Scientist: The target is hemolysin XhlA from Planctomycetota, possibly a single domain of it: MRNCEGRILEELEGLIRQTSGVSEKVARLEEKVNHLEDLIAVFLRDHNDLVALKTRWHVVLGIAGFSGAAFTTLLAWYLRVHHG

The starting minibinder is: SAEEIRRSIREVKRRIAELEDKIEELERALKELSRVVAEVMKTGDEEAMEEAIRLLENARKRLKNIKKALAEIKEAVREISDAVIELMAEHPSN

Backbone model:
Amino acid sequence: MRNCEGRILEELEGLIRQTSGVSEKVARLEEKVNHLEDLIAVFLRDHNDLVALKTRWHVVLGIAGFSGAAFTTLLAWYLRVHHG
Amino acid sequence: SAEEIRRSIREVKRRIAELEDKIEELERALKELSRVVAEVMKTGDEEAMEEAIRLLENARKRLKNIKKALAEIKEAVREISDAVIELMAEHPSN
């Protein structure tokens, strides 16, 4: 009876240690998954910024050409309205 | 009831061994994911990025299942601990 109870306590303590060891492994794996997720998220943000820059470059070239015409048109309208 | 407790301990040990196998599988999956992420960072290839996302989603799913199994194991250990405490109360030494 007492010998049986001592063995059960030892087995339970071993089980608790084994469970704690596995829990630590899982925590480390979760940290690795989170780190890789963060790396991918940063890369996706930078990739989207590069795509936005490419689109802005085409828009900037179009606007630079168009802005000269728009400014001239607005100035001409302003001068007509006010008859200087 | 001592025999029932020991049977429960053996069953939980079996579940821990199964969980350790799943952990090794996830470790291998994360090594592959790390390799693909490194490739994406070097080349910027969109197909490699899509593969990295798929591998990440798979790894997250595996991790979720592992965490669920671990929570079940922890609950089973608590139940065994409670049973051991009750067994000791039935045979006090004072």

Colleague: All structures and binding effects here are predicted, not measured.

Scientist: Is a binder with leucine in place of Ile9 and phenylalanine in place of Val77 a predicted downgrade from the start?

Colleague: Yes, a large one. Both original residues rest against target Leu15, and Ile9 also meets target Glu11. The variant has no reliable docked pose. Crowding around target Leu15 is plausible, but neither edit can be singled out. The start remains the current lead.

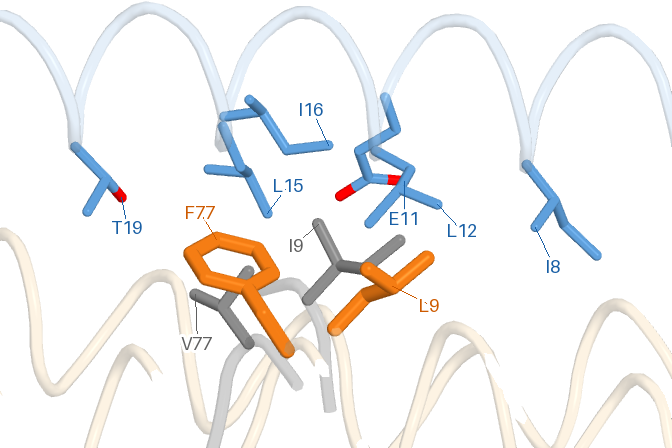
Phenylalanine in place of Val77 and leucine in place of Ile9 near target Glu11 and Leu15, with old side chains gray, new ones orange and target residues blue. The close-ups each come from a single predicted structure, whose polar contacts are dashed; the text follows the consensus of the predictions, so the two can differ.

Scientist: With methionine in place of Leu26 and alanine in place of Glu27, is predicted binding stronger or weaker?

Colleague: Much weaker. Both original residues lean on target Leu29. Methionine keeps that contact, while the short alanine hardly reaches. So small a contact change doesn't explain the size of the drop.

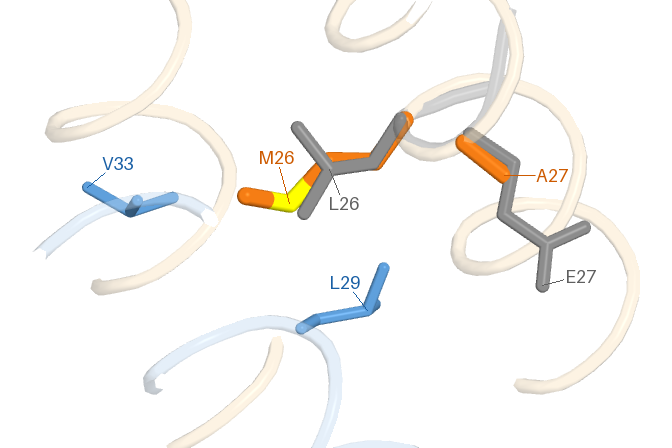
Methionine in place of Leu26 and alanine in place of Glu27, near target Leu29 and Val33.

Scientist: How does the prediction classify glutamine in place of Leu63 with serine in place of Ile80: affinity-enhancing, affinity-reducing or neutral?

Colleague: Strongly affinity-reducing. Leu63 lies against target Glu30 and Val33, and Ile80 grazes target Leu12 and Leu15. No trustworthy pose emerges for the variant. Both edits make hydrophobic positions polar, which may weaken the interface or the binder's own fold.

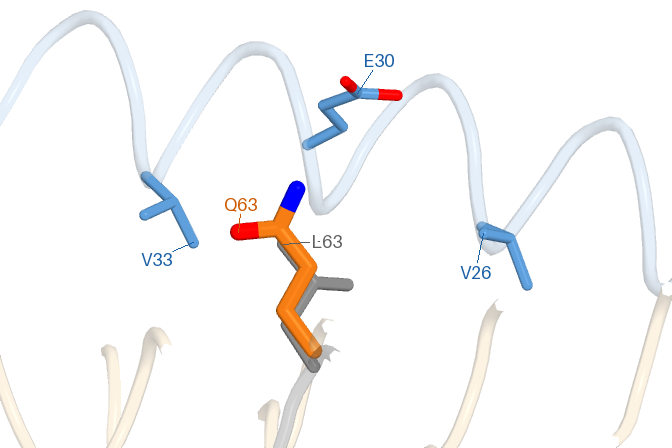
Glutamine in place of Leu63, near target Val26, Glu30 and Val33.

Scientist: Does leucine in place of Met49, with isoleucine in place of Met88, raise predicted binding?

Colleague: It does. Leu49 keeps methionine's contacts with target Phe43 and Leu44, while Ile88 holds target Leu9 and lets go of target Glu5. Branched side chains are less flexible than methionine and may settle more readily against these hydrophobic patches, though the contacts show no obvious gain. Both edits enter the current lead.

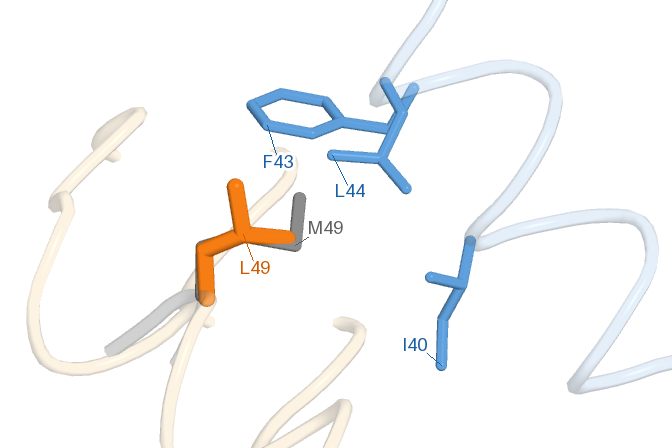
Leucine in place of Met49, beside target Ile40, Phe43 and Leu44.

Scientist: Valine in place of Glu20 and threonine in place of Glu46: predicted gain, loss or wash?

Colleague: A wash. Valine loosens the contact with target Val22, and threonine gives up a hydrogen bond to target His47, while binder Ile16 picks up target Gln18. Neither glutamate seems essential, and the current lead stays.

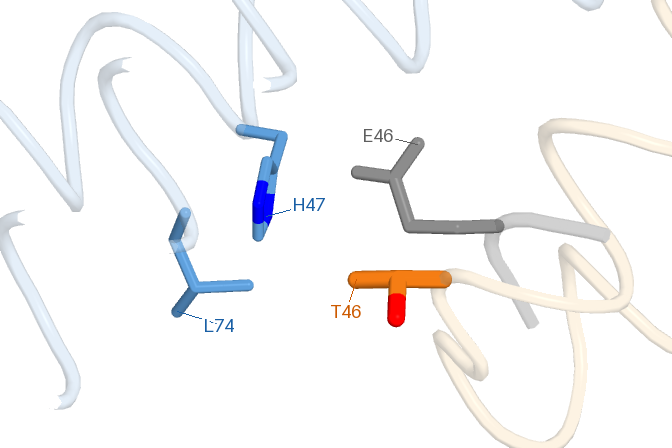
Threonine in place of Glu46, with target His47 and Leu74.

Scientist: Is the binder expected to stick better with methionine in place of Leu33 and tyrosine in place of Ile88?

Colleague: No, predicted binding stays roughly where it is. Met33 meets target Leu36 as leucine does. Tyr88 keeps target Leu9, lies against target Glu5 and hydrogen-bonds to its backbone. The added contacts bring no net benefit, so neither edit is kept.

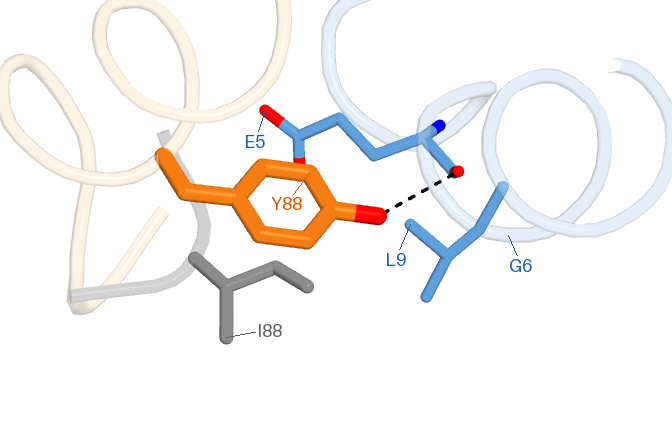
Tyrosine in place of Ile88, near target Glu5, Gly6 and Leu9.

Scientist: Should arginine in place of Val40, with phenylalanine in place of Lys74, count as a predicted downgrade?

Colleague: Yes, a severe one. Arg40 still meets target Phe43 but brings charge to a hydrophobic patch, and binder Leu49 loses target Leu44. Phe74 trades a hydrogen bond to target Ser23 for packing against it and target Thr19. Either the charge or the bulky ring could be at fault.

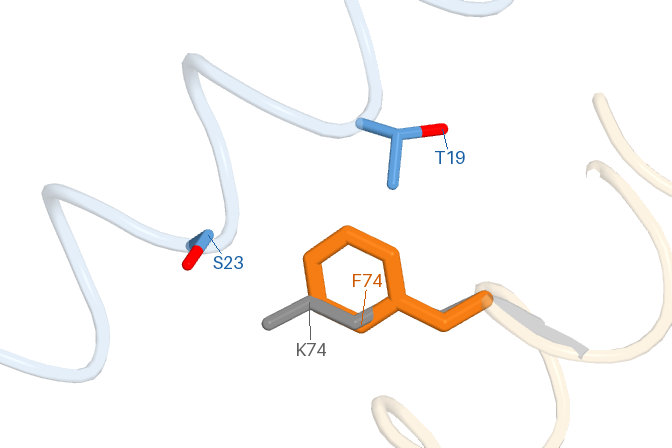
Phenylalanine in place of Lys74, beside target Thr19 and Ser23.

Scientist: Do glutamine in place of Arg6 and glutamine in place of Lys74 make a stronger or weaker binder in the model?

Colleague: Neither; predicted binding is about equivalent, and the current lead stands. Gln6 preserves the contact with target Ile8. Gln74 only brushes target Thr19 and Ser23, without the hydrogen bond. That suggests losing this bond is not enough to explain the previous variant's drop.

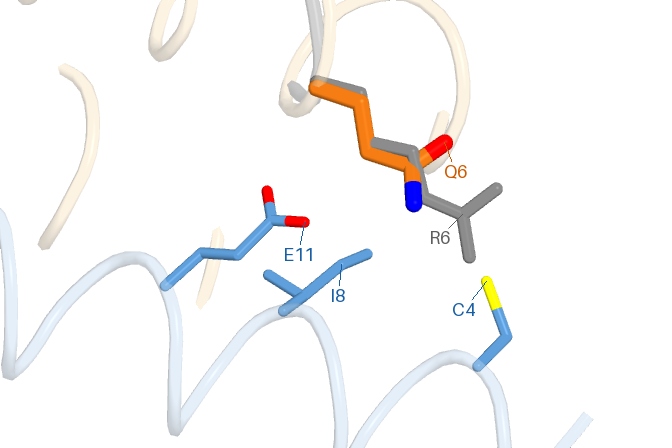
Glutamine in place of Arg6, near target Cys4, Ile8 and Glu11.

Scientist: How would you class the predicted effect of lysine in place of Arg6 with asparagine in place of Ser34?

Colleague: Neutral, so neither carries forward. Lys6 also rests on target Ile8, and Asn34 skims target Leu36 just as serine does. Arginine, glutamine and lysine all have a nonpolar stem, which may be what position 6 needs.

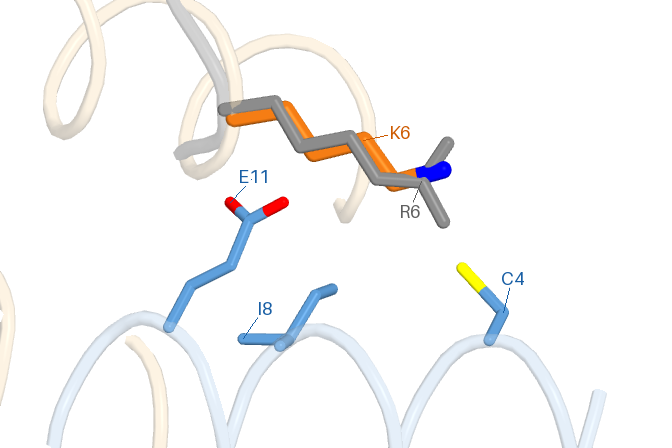
Lysine in place of Arg6, near target Cys4, Ile8 and Glu11.

Scientist: Does predicted binding rise with lysine in place of Glu46 and glutamine in place of Ala52?

Colleague: It does, and this becomes the current lead. Position 46 exchanges its hydrogen bond to target His47 for a salt bridge with target Asp49 and contact with target Leu50. Gln52 makes no lasting contact, where alanine grazes target Ile40. Nearby packing shifts: binder Met41 and Ile53 take over target Ile40 from binder Leu56, while binder Val40 loses target Phe43 and binder Leu49 loses target Leu44. The charge reversal may help, but it isn't tested alone.

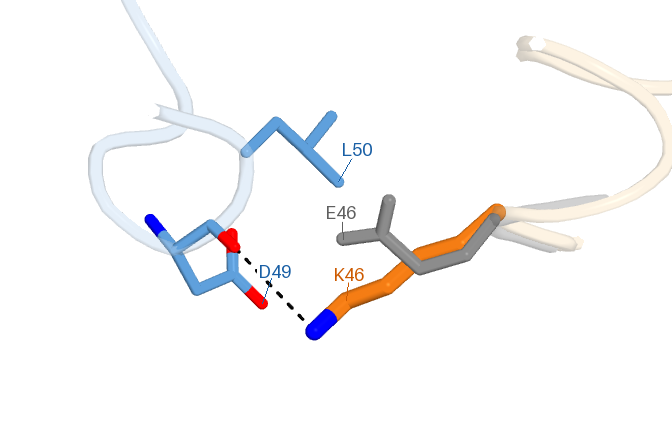
Lysine in place of Glu46 near target Asp49 and Leu50, with the old binder laid onto the new pose.

Scientist: Gain, loss or wash in the prediction for valine in place of Ile5 with proline in place of Val84?

Colleague: A heavy loss. Ile5 only skims target Ile8, whereas Val84 sits against target Ile8 and Leu12. The variant cannot be placed with confidence. Proline lacks the backbone NH that a helix relies on, making it the likelier cause, although the edits come together.

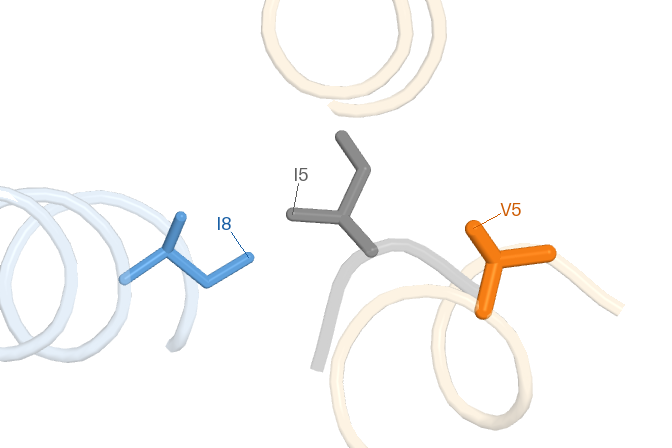
Valine in place of Ile5 near target Ile8, with the variant laid onto the earlier design's pose.

Scientist: Does the modelled grip improve with asparagine in place of Ile16 and asparagine in place of His91?

Colleague: Yes, predicted binding improves, and both join the current lead. Ile16 makes only glancing contacts, but Asn16 nestles against target Gln18 and Val22 and hydrogen-bonds to target Thr19. Binder Lys13 also gains target Leu15 and a backbone hydrogen bond with target Gln18. Position 91, in a loop, just brushes target Glu5 either way. I infer that an amide suits the polar spot facing position 16, though no variant isolates it.

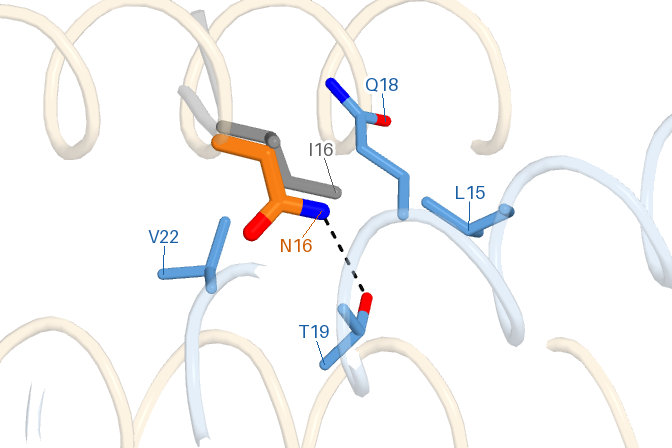
Asparagine in place of Ile16, among target Leu15, Gln18, Thr19 and Val22.

Scientist: Is serine in place of Glu27, with glutamate in place of Arg60, a downgrade by prediction?

Colleague: No, essentially a lateral move, and it isn't kept. Ser27 drops a salt bridge to target Lys32 and most contact with target Leu29. Arg60 bridges to target Glu30 and Glu37 and hydrogen-bonds to target Asn34; Glu60 instead lies against target Val33 and the like-charged Glu37. The contacts don't explain this tolerance. It does hint that methionine at 26 matters more than the shortening at 27 in the earlier loss.

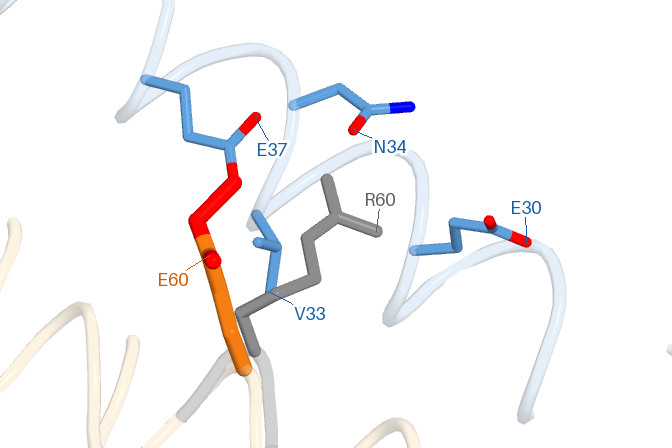
Glutamate in place of Arg60, near target Glu30, Val33, Asn34 and Glu37.

Scientist: Is predicted binding stronger or weaker with lysine in place of Ile73 and alanine in place of Ser81?

Colleague: Neither, so the current lead holds. Lys73 loses a faint contact with target Thr19, while Ala81 sits more snugly on target Leu12. Binder Leu70 gains target Val22, but binder Ile66 loses target Val26. These small shifts may cancel.

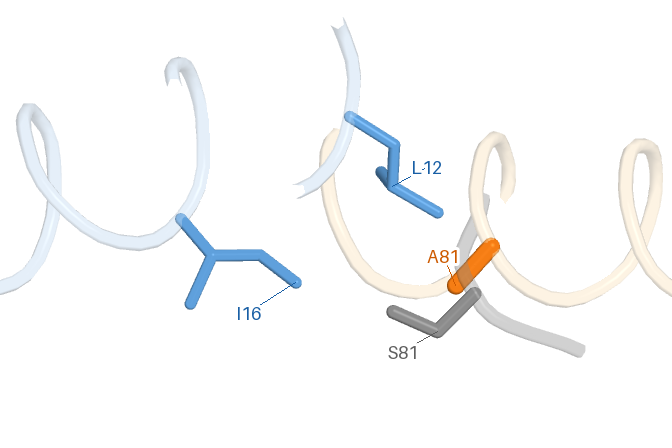
Alanine in place of Ser81, near target Leu12 and Ile16.

Scientist: Glutamine in place of Arg6 and glutamine in place of Lys13: enhancing, reducing or neutral for predicted affinity?

Colleague: Neutral, and neither is adopted. In this lead, Arg6 pairs with target Glu11 but also lies near the positive target Arg7. Glutamine removes both attraction and repulsion while keeping target Ile8. Gln13 loses packing against target Leu15 and Gln18 but retains the backbone hydrogen bond, which needs no particular side chain.

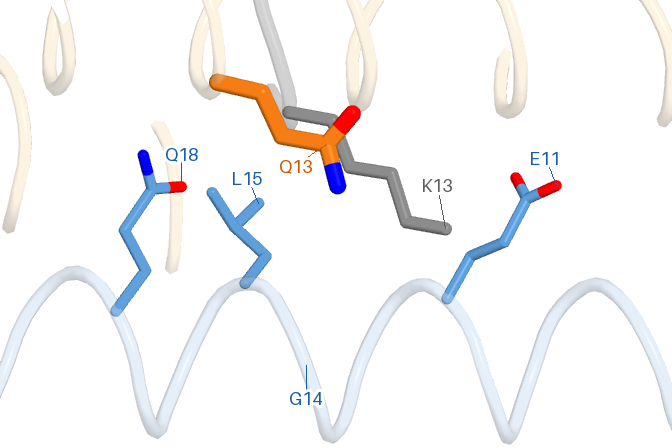
Glutamine in place of Lys13, near target Glu11, Gly14, Leu15 and Gln18.

Scientist: Does glutamine in place of Lys13, with leucine in place of Glu20, raise computed binding?

Colleague: It doesn't; the prediction is flat and the current lead stays. Gln13 again keeps only the backbone bond with target Gln18. Leu20 leaves target Val22 and rests against target Lys25 instead of forming a salt bridge with it. As with valine there, the negative charge looks dispensable.

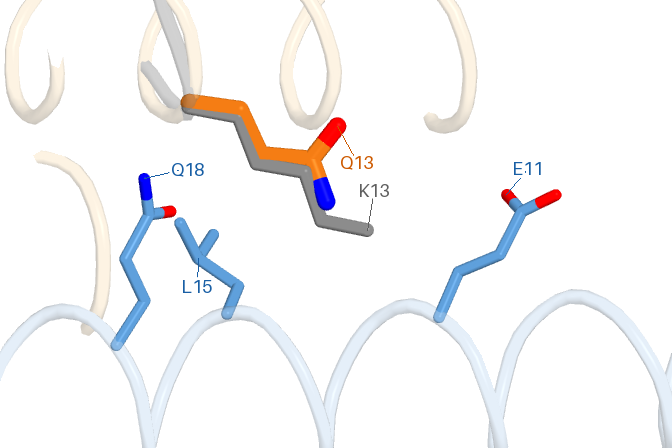
Glutamine in place of Lys13 near target Glu11, Leu15 and Gln18, with the old binder laid onto the new pose.

Scientist: And valine in place of Ile23 with phenylalanine in place of Leu63: predicted gain, loss or wash?

Colleague: A loss. The shorter Val23 keeps target Lys25 but no longer reaches target Val26 or Leu29. Phe63 gains target Val26 and gives up target Val33, while binder Asn16 and Glu20 both lose target Val22. The new shapes seem to fit this central stretch less well, though either edit could be responsible.

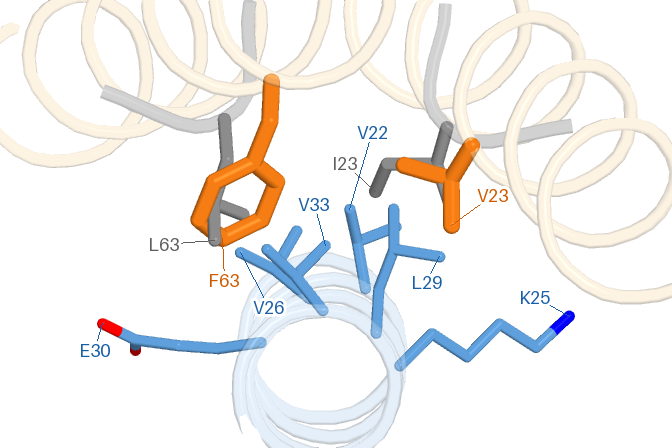
Phenylalanine in place of Leu63 and valine in place of Ile23, near target Val22, Val26, Leu29 and Val33.

Scientist: Which design comes out best overall?

Colleague: The current lead, carrying Asn16, Lys46, Leu49, Gln52, Ile88 and Asn91. It has a confidently modelled interface and is predicted to bind far better than the start: SAEEIRRSIREVKRRNAELEDKIEELERALKELSRVVAEVMKTGDKEALEEQIRLLENARKRLKNIKKALAEIKEAVREISDAVIELIAENPSN

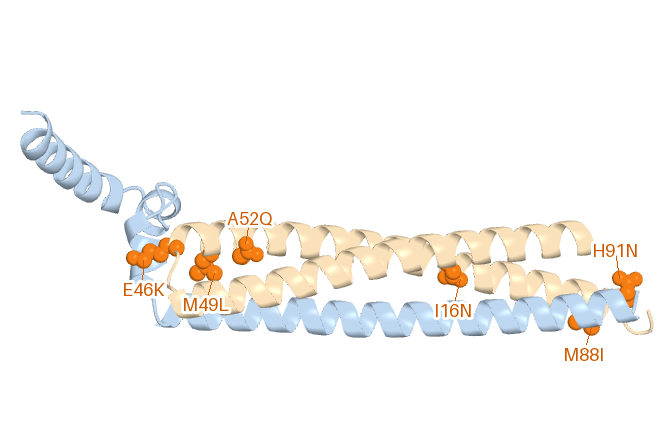
The final complex, with the target pale blue, the binder pale orange and side chains that differ from the start as orange spheres.

Scientist: So what does this target want from a binder?

Colleague: The predictions favor two intact helices laying aliphatic side chains along the target's hydrophobic stripe. Binder Ile9, Val12, Val77, Val84 and Ile88 cover the stretch from target Ile8 to Leu15. Binder Leu19, Ile23, Leu26, Leu30, Leu63, Ile66 and Leu70 cover target Val22 to Val33. Binder Leu33, Val37, Met41, Leu49, Ile53 and Leu56 continue from target Leu36 to Phe43.

Alongside that stripe, they favor a small amide at binder position 16, facing target Thr19, and lysine at 46, near target Asp49 and Leu50. The charges at binder positions 6, 13, 20, 27, 60 and 74 look negotiable.

With the caveat that every edit comes paired, the predictions argue against proline within a helix, polar or charged residues at binder positions 40, 63 and 80, aromatic rings at 63, 74 and 77, and even modest reshaping of binder Ile9, Ile23 or Leu26.